The starting design was a 94-residue minibinder directed against an HPt domain-containing protein from Candida/Metschnikowiaceae, the target sequence possibly being one domain of that protein.

Target: MSQEQKEKLEKSGLVEWSVFSELVAMDEDEEEFSKGLCQTFVNQFKETAQEIDDNLKSKNLEKLSSLGHYLKGSAAALGLKSISTQCERIQNYGHRVNFDNFKPEKDVDEETDEFWITLIQDAVNKAKSGFEESKAALDEYFEDEL

Starting design: SEVLDFARVLAVRVKRVIPPSAPVALELQAVFGAAEPDDDFDDVVRRARDVLVKYGKSDDPEDRRNGRKAFEEFAELLPLMSSDEYRELVEAAR

In silico complex, binder last:
């Protein structure tokens, strides 16, 4: 990777550079270690996002919280901040905790699970957007499609 | 507990890819051995990550290779923790 490509990813704001750069530091000469970790995450995100969508339909808040928590951990381990931040929302809303005082666009009865599903849907949409943006930036950084 | 289950499953997976005597494996075991069941899971995971990064950046080629292999197992395992596959791994590790 060129120094210019590293600086572009760093300045994008999509990753926590102090974390992602540690993966780069573990790369060797031509290095595929950091790329391999990101490839694995891309595949795992797609699979987990499908599970999240299924559990949104069944309104399984406990499962949604678990899925969000562990996807948060996976994203955070690679420094994928734009994704891990939204997964933290999924985790907390699935436990019926509005830790960030997020206000839904729709007027939804706060006494129902529909309120929490509405909050989770927003976090999921933003996690998917963060994923698409992050993947595009990583595809450019690695000069290959993940 | 969540911490103990993760520690056991990760230890099993790591033993498949690196020698159990590798310094990274021993240090990782020490992190989990020092953890208590009521410790914050996210903090214990972060401490484990720090060990793995330390070895993955080692000047010693063997330690570096082993650290990187263990990091891959660690990163791959995290998103699986919500799955039925993970529950089976927990039972097998008991």
């Amino acid at each position: 990777m060129s120094q210019e490509q590293k600086e572009k990813l760093e300045k994008s704001g999509l990753v926590e550079w102090s974390v992602f750069s540690e993966l780069v530091a573990m790369d060797e000469d031509e290095e595929e270690f950091s790329k391999g970790l990101c490839q694995t995450f891309v595949n795992q995100f797609k699979e987990t996002a499908q599970e999240i969508d299924d559990n949104l339909k069944s309104k399984n808040l406990e499962k949604l919280s678990s899925l969000g928590h562990y996807l948060k951990g996976s994203a955070a381990a690679l420094g994928l901040k734009s994704i891990s931040t939204q997964c933290e929302r999924i985790q907390n809303y699935g436990h019926r905790v509005n830790f960030d005082n997020f206000k839904p666009e729709k007027d939804v009865d706060e006494e129902t699970d529909e309120f929490w599903i509405t909050l989770i849907q927003d976090a999921v949409n933003k996690a998917k957007s963060g994923f698409e943006e992050s993947k595009a930036a990583l595809d450019e950084y690695f000069e290959d499609e993940l | 507990s969540e911490v103990l289950d993760f520690a056991r499953v990760l230890a099993v997976r790591v033993k498949r890819v690196i020698p159990p005597s590798a310094p990274v494996a021993l240090e990782l075991q020490a992190v989990f051995g020092a953890a208590e069941p009521d410790d914050d899971f996210d903090d214990v995971v972060r401490r484990a990550r720090d060990v793995l990064v330390k070895y993955g950046k080692s000047d010693d080629p063997e330690d570096r290779r082993n650290g990187r292999k263990a990091f891959e197992e660690f990163a791959e395992l995290l998103p699986l923790m919500s799955s039925d596959e993970y529950r089976e791994l927990v039972e097998a590790a008991r």

The binder lay against a largely helical face of the target, mainly through helices 3 and 4. Helix 3 formed salt bridges to target Glu22 and Lys72, while helix 4 ran from target Glu28, across Leu23, Met26, Phe33 and Leu37, to Tyr70. All structures and binding outcomes described here were computed, not measured.

## Design 1: G56A

Binder Gly56, in helix 3, only grazed target Met26. Once G56A was in the sequence, predicted affinity was much lower, and the starting design remained the running best. The alanine packed against Met26, but binder Arg49, Lys57 and Arg64 each lost a contact. Even a methyl group may have crowded this close approach.

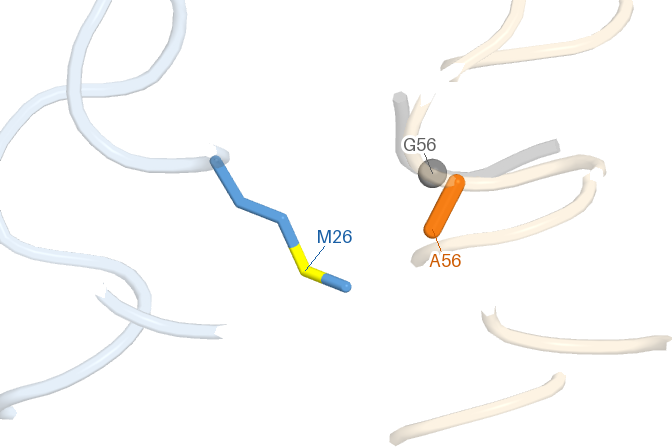
G56A beside target Met26, with the old side chain in gray, the new one in orange and target residues in blue. Dashes in these pictures mark polar contacts in a single prediction; the description keeps to bonds found in a majority of the models.

## Design 2: M81Y

Binder Met81, in helix 4, packed against target Tyr70. For M81Y, the computed binding verdict was strongly unfavorable, and the mutation was dropped. The tyrosine met target His69 instead, and binder Glu2 and Asp42 lost their hydrogen bonds to target Tyr70 and His69, respectively. A rigid ring probably fitted less well than flexible methionine.

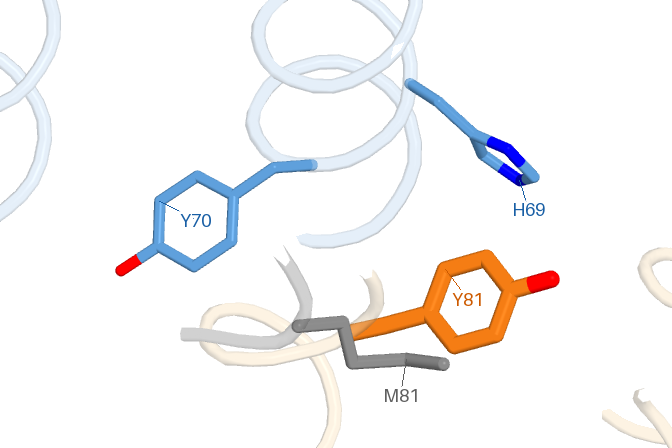
M81Y with target His69 and Tyr70.

## Design 3: E72R

Binder Glu72, in helix 4, rested on target Phe33. Compared with the running best, the binder carrying E72R showed a predicted gain in affinity and took its place. The arginine reached both Phe33 and Leu37, and binder Glu76 gained contact with target Thr40. A longer, positive side chain plausibly suited a hydrophobic patch bordered by an acidic loop.

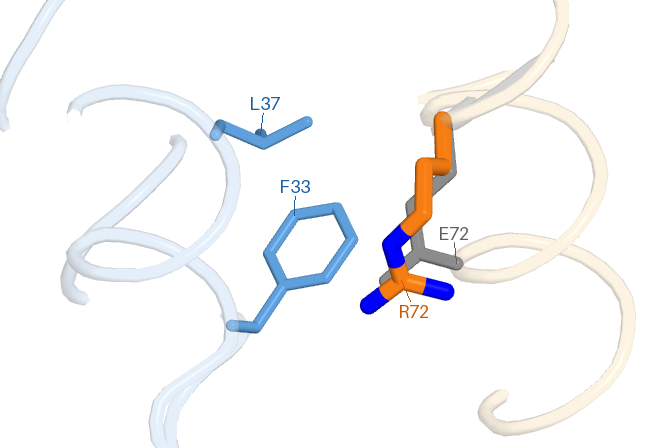
E72R with target Phe33 and Leu37.

## Design 4: D42S

Binder Asp42, in helix 3, made a hydrogen bond to target His69 and a salt bridge to Lys72. Once D42S was made, the modelled interaction was undermined, so aspartate stayed. Serine hardly reached either partner, and the lost charge pairing was the likely cost.

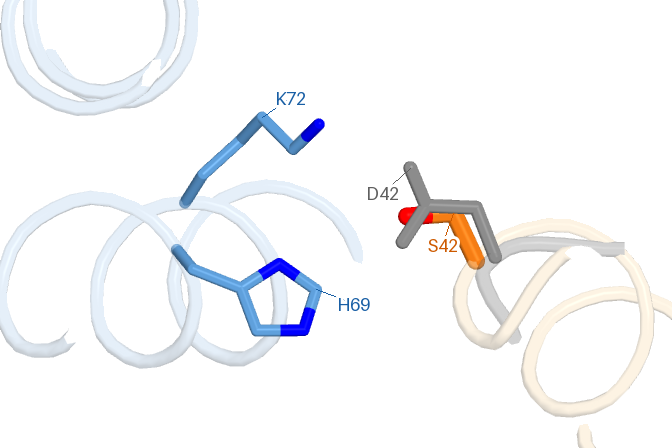
D42S with target His69 and Lys72.

## Design 5: R49L

Binder Arg49, in helix 3, formed a salt bridge with target Glu22 and both packed on Ala77 and hydrogen-bonded to its backbone. With R49L, predicted affinity fell sharply, and the mutation was rejected. The binder could no longer be placed reliably on the target. Leucine supplies neither charge nor side-chain hydrogen bonds, suggesting that arginine had anchored the complex.

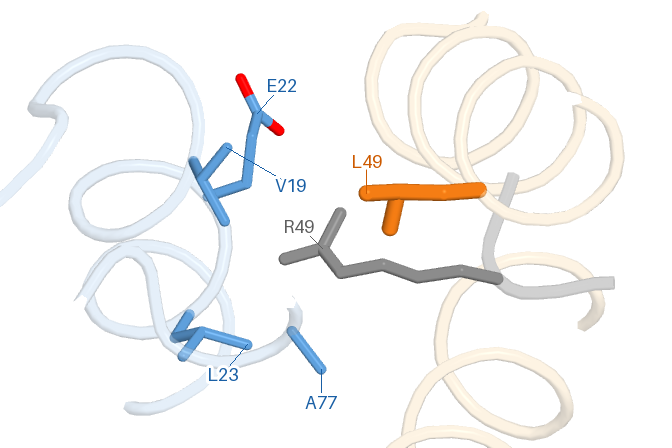
R49L with target Val19, Glu22, Leu23 and Ala77.

## Design 6: S82Q

Binder Ser82, in helix 4, packed against target Ser66, Leu67 and Tyr70, and its backbone hydrogen-bonded to Lys63. With S82Q in the sequence, expected affinity was lower, and serine was retained. Glutamine kept these contacts except that with Ser66. The site may have preferred a small residue, although the contacts offered little explanation.

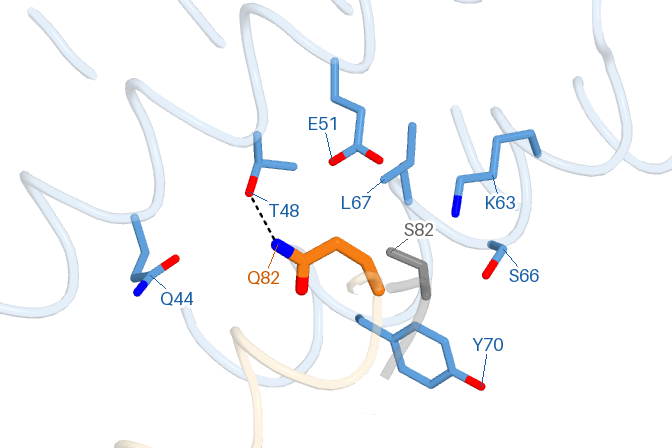
S82Q with nearby target residues, including Lys63, Ser66, Leu67 and Tyr70.

## Design 7: R68N

Binder Arg68, in helix 4, lay against target Met26 and Phe33. The predicted verdict on R68N was unfavorable, and it was not carried forward. Asparagine kept both contacts and added a hydrogen bond to the Met26 backbone, while binder Lys57 left target Ala25. Removing a positive charge near the target's acidic loop may have outweighed the new bond.

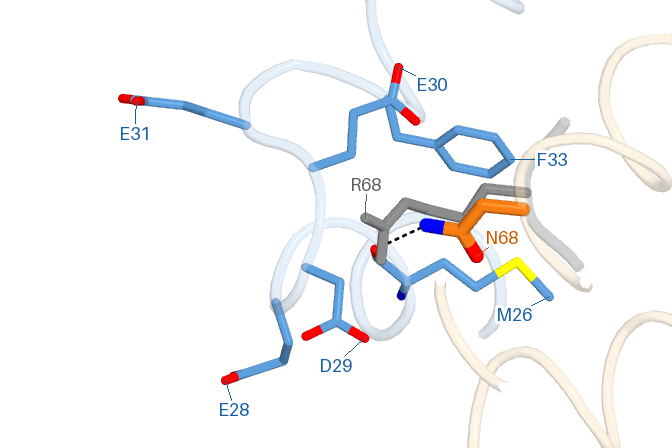
R68N with target Met26, Phe33 and the stretch from Glu28 to Glu31.

## Design 8: K57S

Binder Lys57, in helix 3, packed on target Ala25. The binder carrying K57S showed essentially no change in predicted affinity relative to the running best, which stood. Serine merely brushed target Ala25 and Met26, so the lysine contact had probably contributed little.

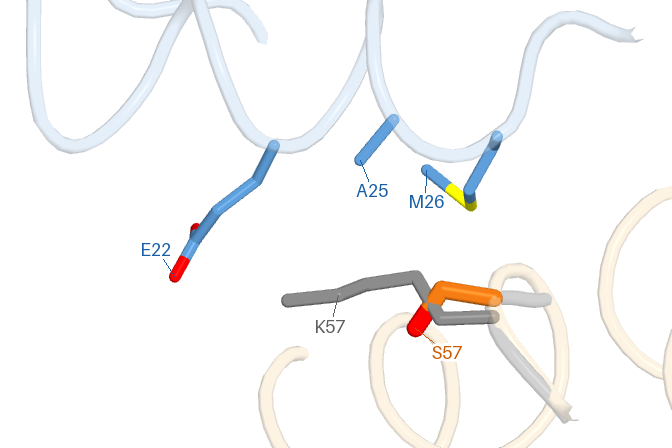
K57S with target Glu22, Ala25 and Met26.

## Design 9: L78N

Binder Leu78, in helix 4, packed against target Ser74. Once L78N was made, the computed interaction was severely weakened, and leucine was kept. Asparagine still touched Ser74, but binder Glu2, Arg72 and Ser82 lost contacts with target Tyr70, Leu37 and Leu67, respectively. In this sequence, leucine may have steadied helix 4 in a way that asparagine, a poor helix former, could not.

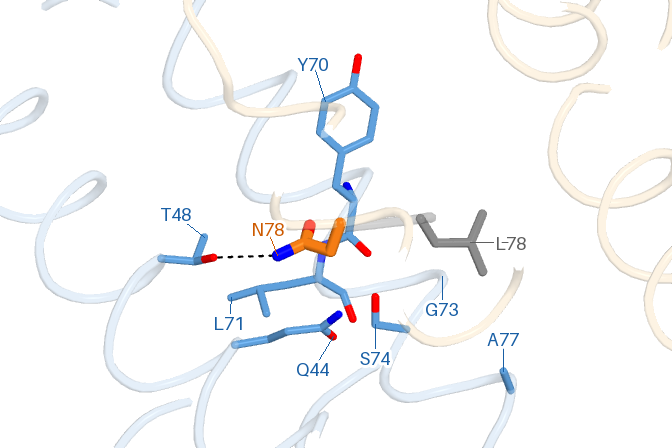
L78N with surrounding target residues, including Tyr70, Gly73 and Ser74.

## Design 10: R87A

Binder Arg87, in helix 5, sat near the like charge of target Lys63. When the binder was modified by R87A, its predicted affinity held steady, and the mutation was not adopted. Alanine made no lasting target contact. Any repulsion it relieved had presumably been minor.

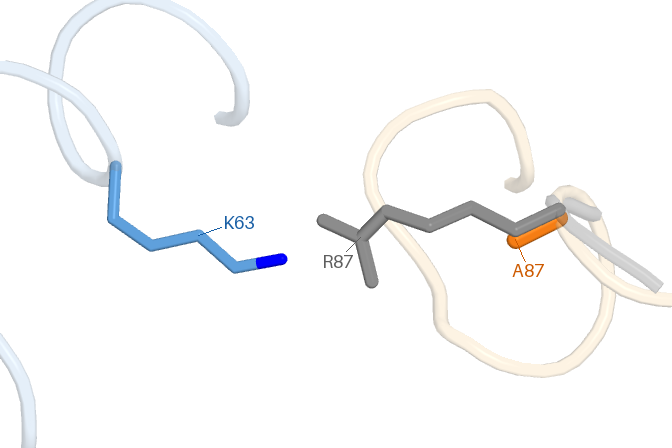
R87A with target Lys63.

## Design 11: A75F

Binder Ala75, in helix 4, made only glancing contact with target Leu37, Gln44 and Ser74. Once A75F was in the sequence, predicted affinity was higher, and this design became the running best. The ring packed against target Leu37, Thr40, Phe41, Gln44, Ser74, Ala77 and Leu78, apparently filling a largely hydrophobic pocket. Binder Arg72, Glu76 and Leu78 gave up their packing on Leu37, Thr40 and Ser74, respectively.

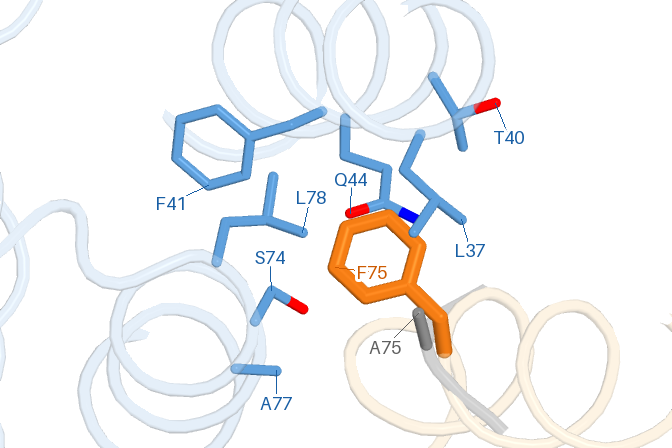
A75F with target Leu37, Thr40, Phe41, Gln44, Ser74, Ala77 and Leu78.

## Design 12: L78I

Binder Leu78 now only skimmed target Tyr70, Gly73 and Ser74. For L78I, the modelled binding verdict was neutral, and the running best was unchanged. Isoleucine packed on Tyr70 and Gly73, but these contacts seemed to add little.

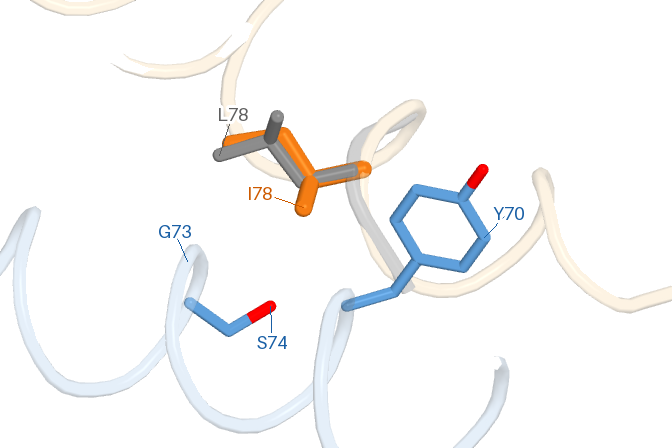
L78I with target Tyr70, Gly73 and Ser74.

## Design 13: L78E

The same lightly engaged leucine was next replaced by glutamate. Against the running best, L78E gave no appreciable change in predicted affinity and was set aside. Glutamate also packed on target Tyr70 and Gly73, while binder Phe75 lost target Gln44. Phe75 may have made position 78 more tolerant by taking over the packing on Ser74. Alternatively, asparagine may have been especially ill-suited, since it was never retested alongside Phe75.

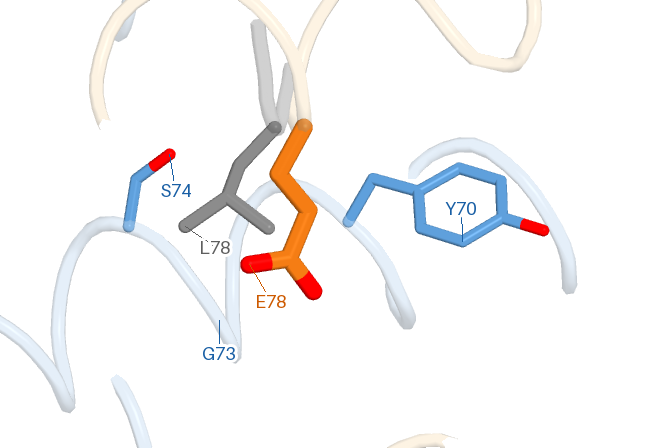
L78E with target Tyr70, Gly73 and Ser74.

## Design 14: G67Y

Binder Gly67, in helix 4, made marginal contact with target Met26. With G67Y made, the predicted interaction was weakened, and glycine stayed. Tyrosine packed on Met26, but binder Arg64 switched from target Glu28 to Asp29, Lys57 left Ala25, and Arg49 lost a hydrogen bond to the Val19 backbone. G56A had caused the same shifts, again suggesting little spare room around Met26.

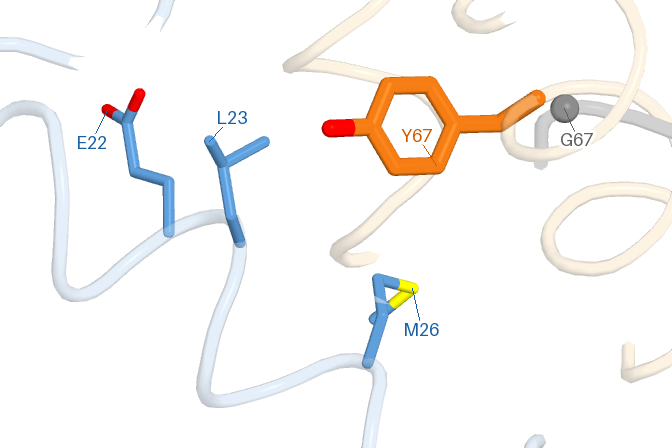
G67Y with target Glu22, Leu23 and Met26.

## Design 15: F71V

Binder Phe71, in helix 4, packed against target Leu23, Met26, Phe33 and Leu37. After F71V, computed affinity stayed about level, and phenylalanine was retained. Valine reached only Met26 and Phe33, and binder Arg64 and Arg68 lost their salt bridges to target Glu28. New packing elsewhere, including binder Val53 on Met26, may have compensated.

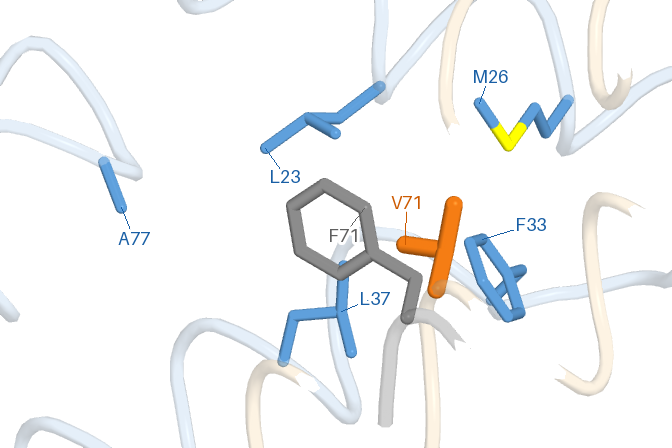
F71V with target Leu23, Met26, Phe33, Leu37 and Ala77.

## Design 16: P79V

Binder Pro79, in helix 4, packed on target Gln44. With P79V in the sequence, expected affinity was higher, making this the new running best. Valine contacted both Gln44 and Thr40. Binder Arg87 gained a hydrogen bond to target Tyr70, and Glu2 moved from Tyr70 to His69, which binder Asp42 released. The wider packing, and perhaps the restored backbone amide within the helix, could account for the gain.

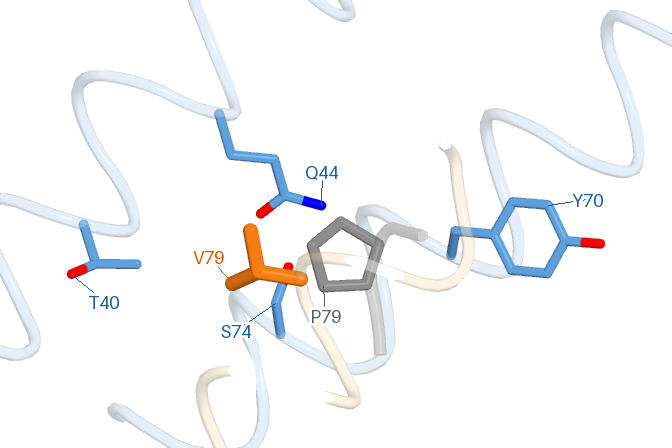
P79V with target Thr40, Gln44, Tyr70 and Ser74.

## Design 17: F75L

Binder Phe75 sat among target Leu37, Thr40, Phe41, Ser74, Ala77 and Leu78. The predicted verdict on F75L was unfavorable, and the running best stood. Leucine kept only Leu37 of these partners, turning toward target Leu23 and Phe33, and binder Arg87 lost its hydrogen bond to Tyr70. Like alanine, leucine was probably too small to fill the pocket.

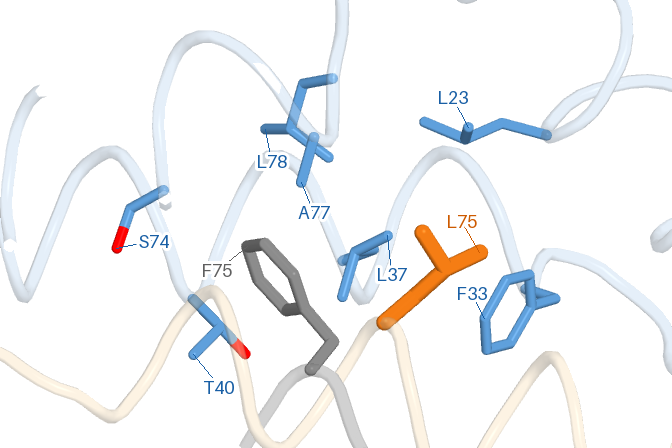
F75L with target Leu23, Phe33, Leu37, Thr40, Ser74, Ala77 and Leu78.

## The final design

The best design overall was design 16, carrying E72R/A75F/P79V. It was predicted to bind far better than the starting design, with a confidently modelled interface.

Final design: SEVLDFARVLAVRVKRVIPPSAPVALELQAVFGAAEPDDDFDDVVRRARDVLVKYGKSDDPEDRRNGRKAFREFFELLVLMSSDEYRELVEAAR

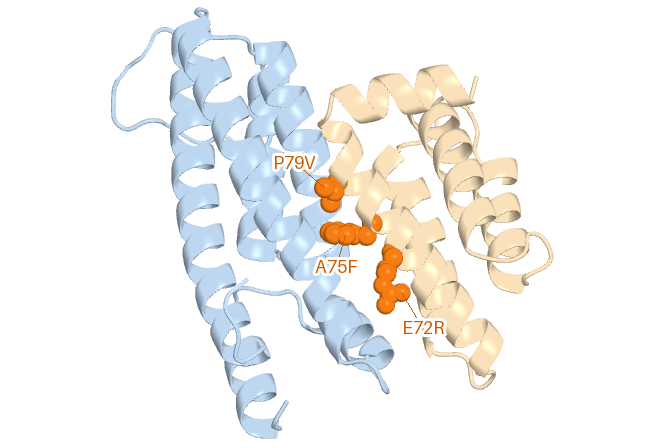
The final complex, with the target in pale blue, the binder in pale orange and the side chains that differ from the start as orange spheres.

## What the predictions favored

The predictions favored a binder anchored by Arg49, paired with target Glu22, and by a large aromatic side chain at position 75, in the pocket lined by target Leu37, Phe41, Ala77 and Leu78. They preferred valine to proline at binder position 79, against target Thr40 and Gln44. They also favored complementary charges: Asp42 opposite target Lys72, and arginines at 68 and 72, lying on target Phe33 near the acidic loop.

Changes to avoid were added bulk at binder Gly56 and Gly67, both beside target Met26, and tyrosine for Met81 or glutamine for Ser82, near target Tyr70. Asparagine at binder position 78 was also disfavored, although isoleucine and glutamate were tolerated once Phe75 was present. Binder positions 57, 71 and 87 each accepted a smaller residue when tested. Extra contacts alone did not assure higher predicted affinity, and added size appeared to help only where the target had room for it.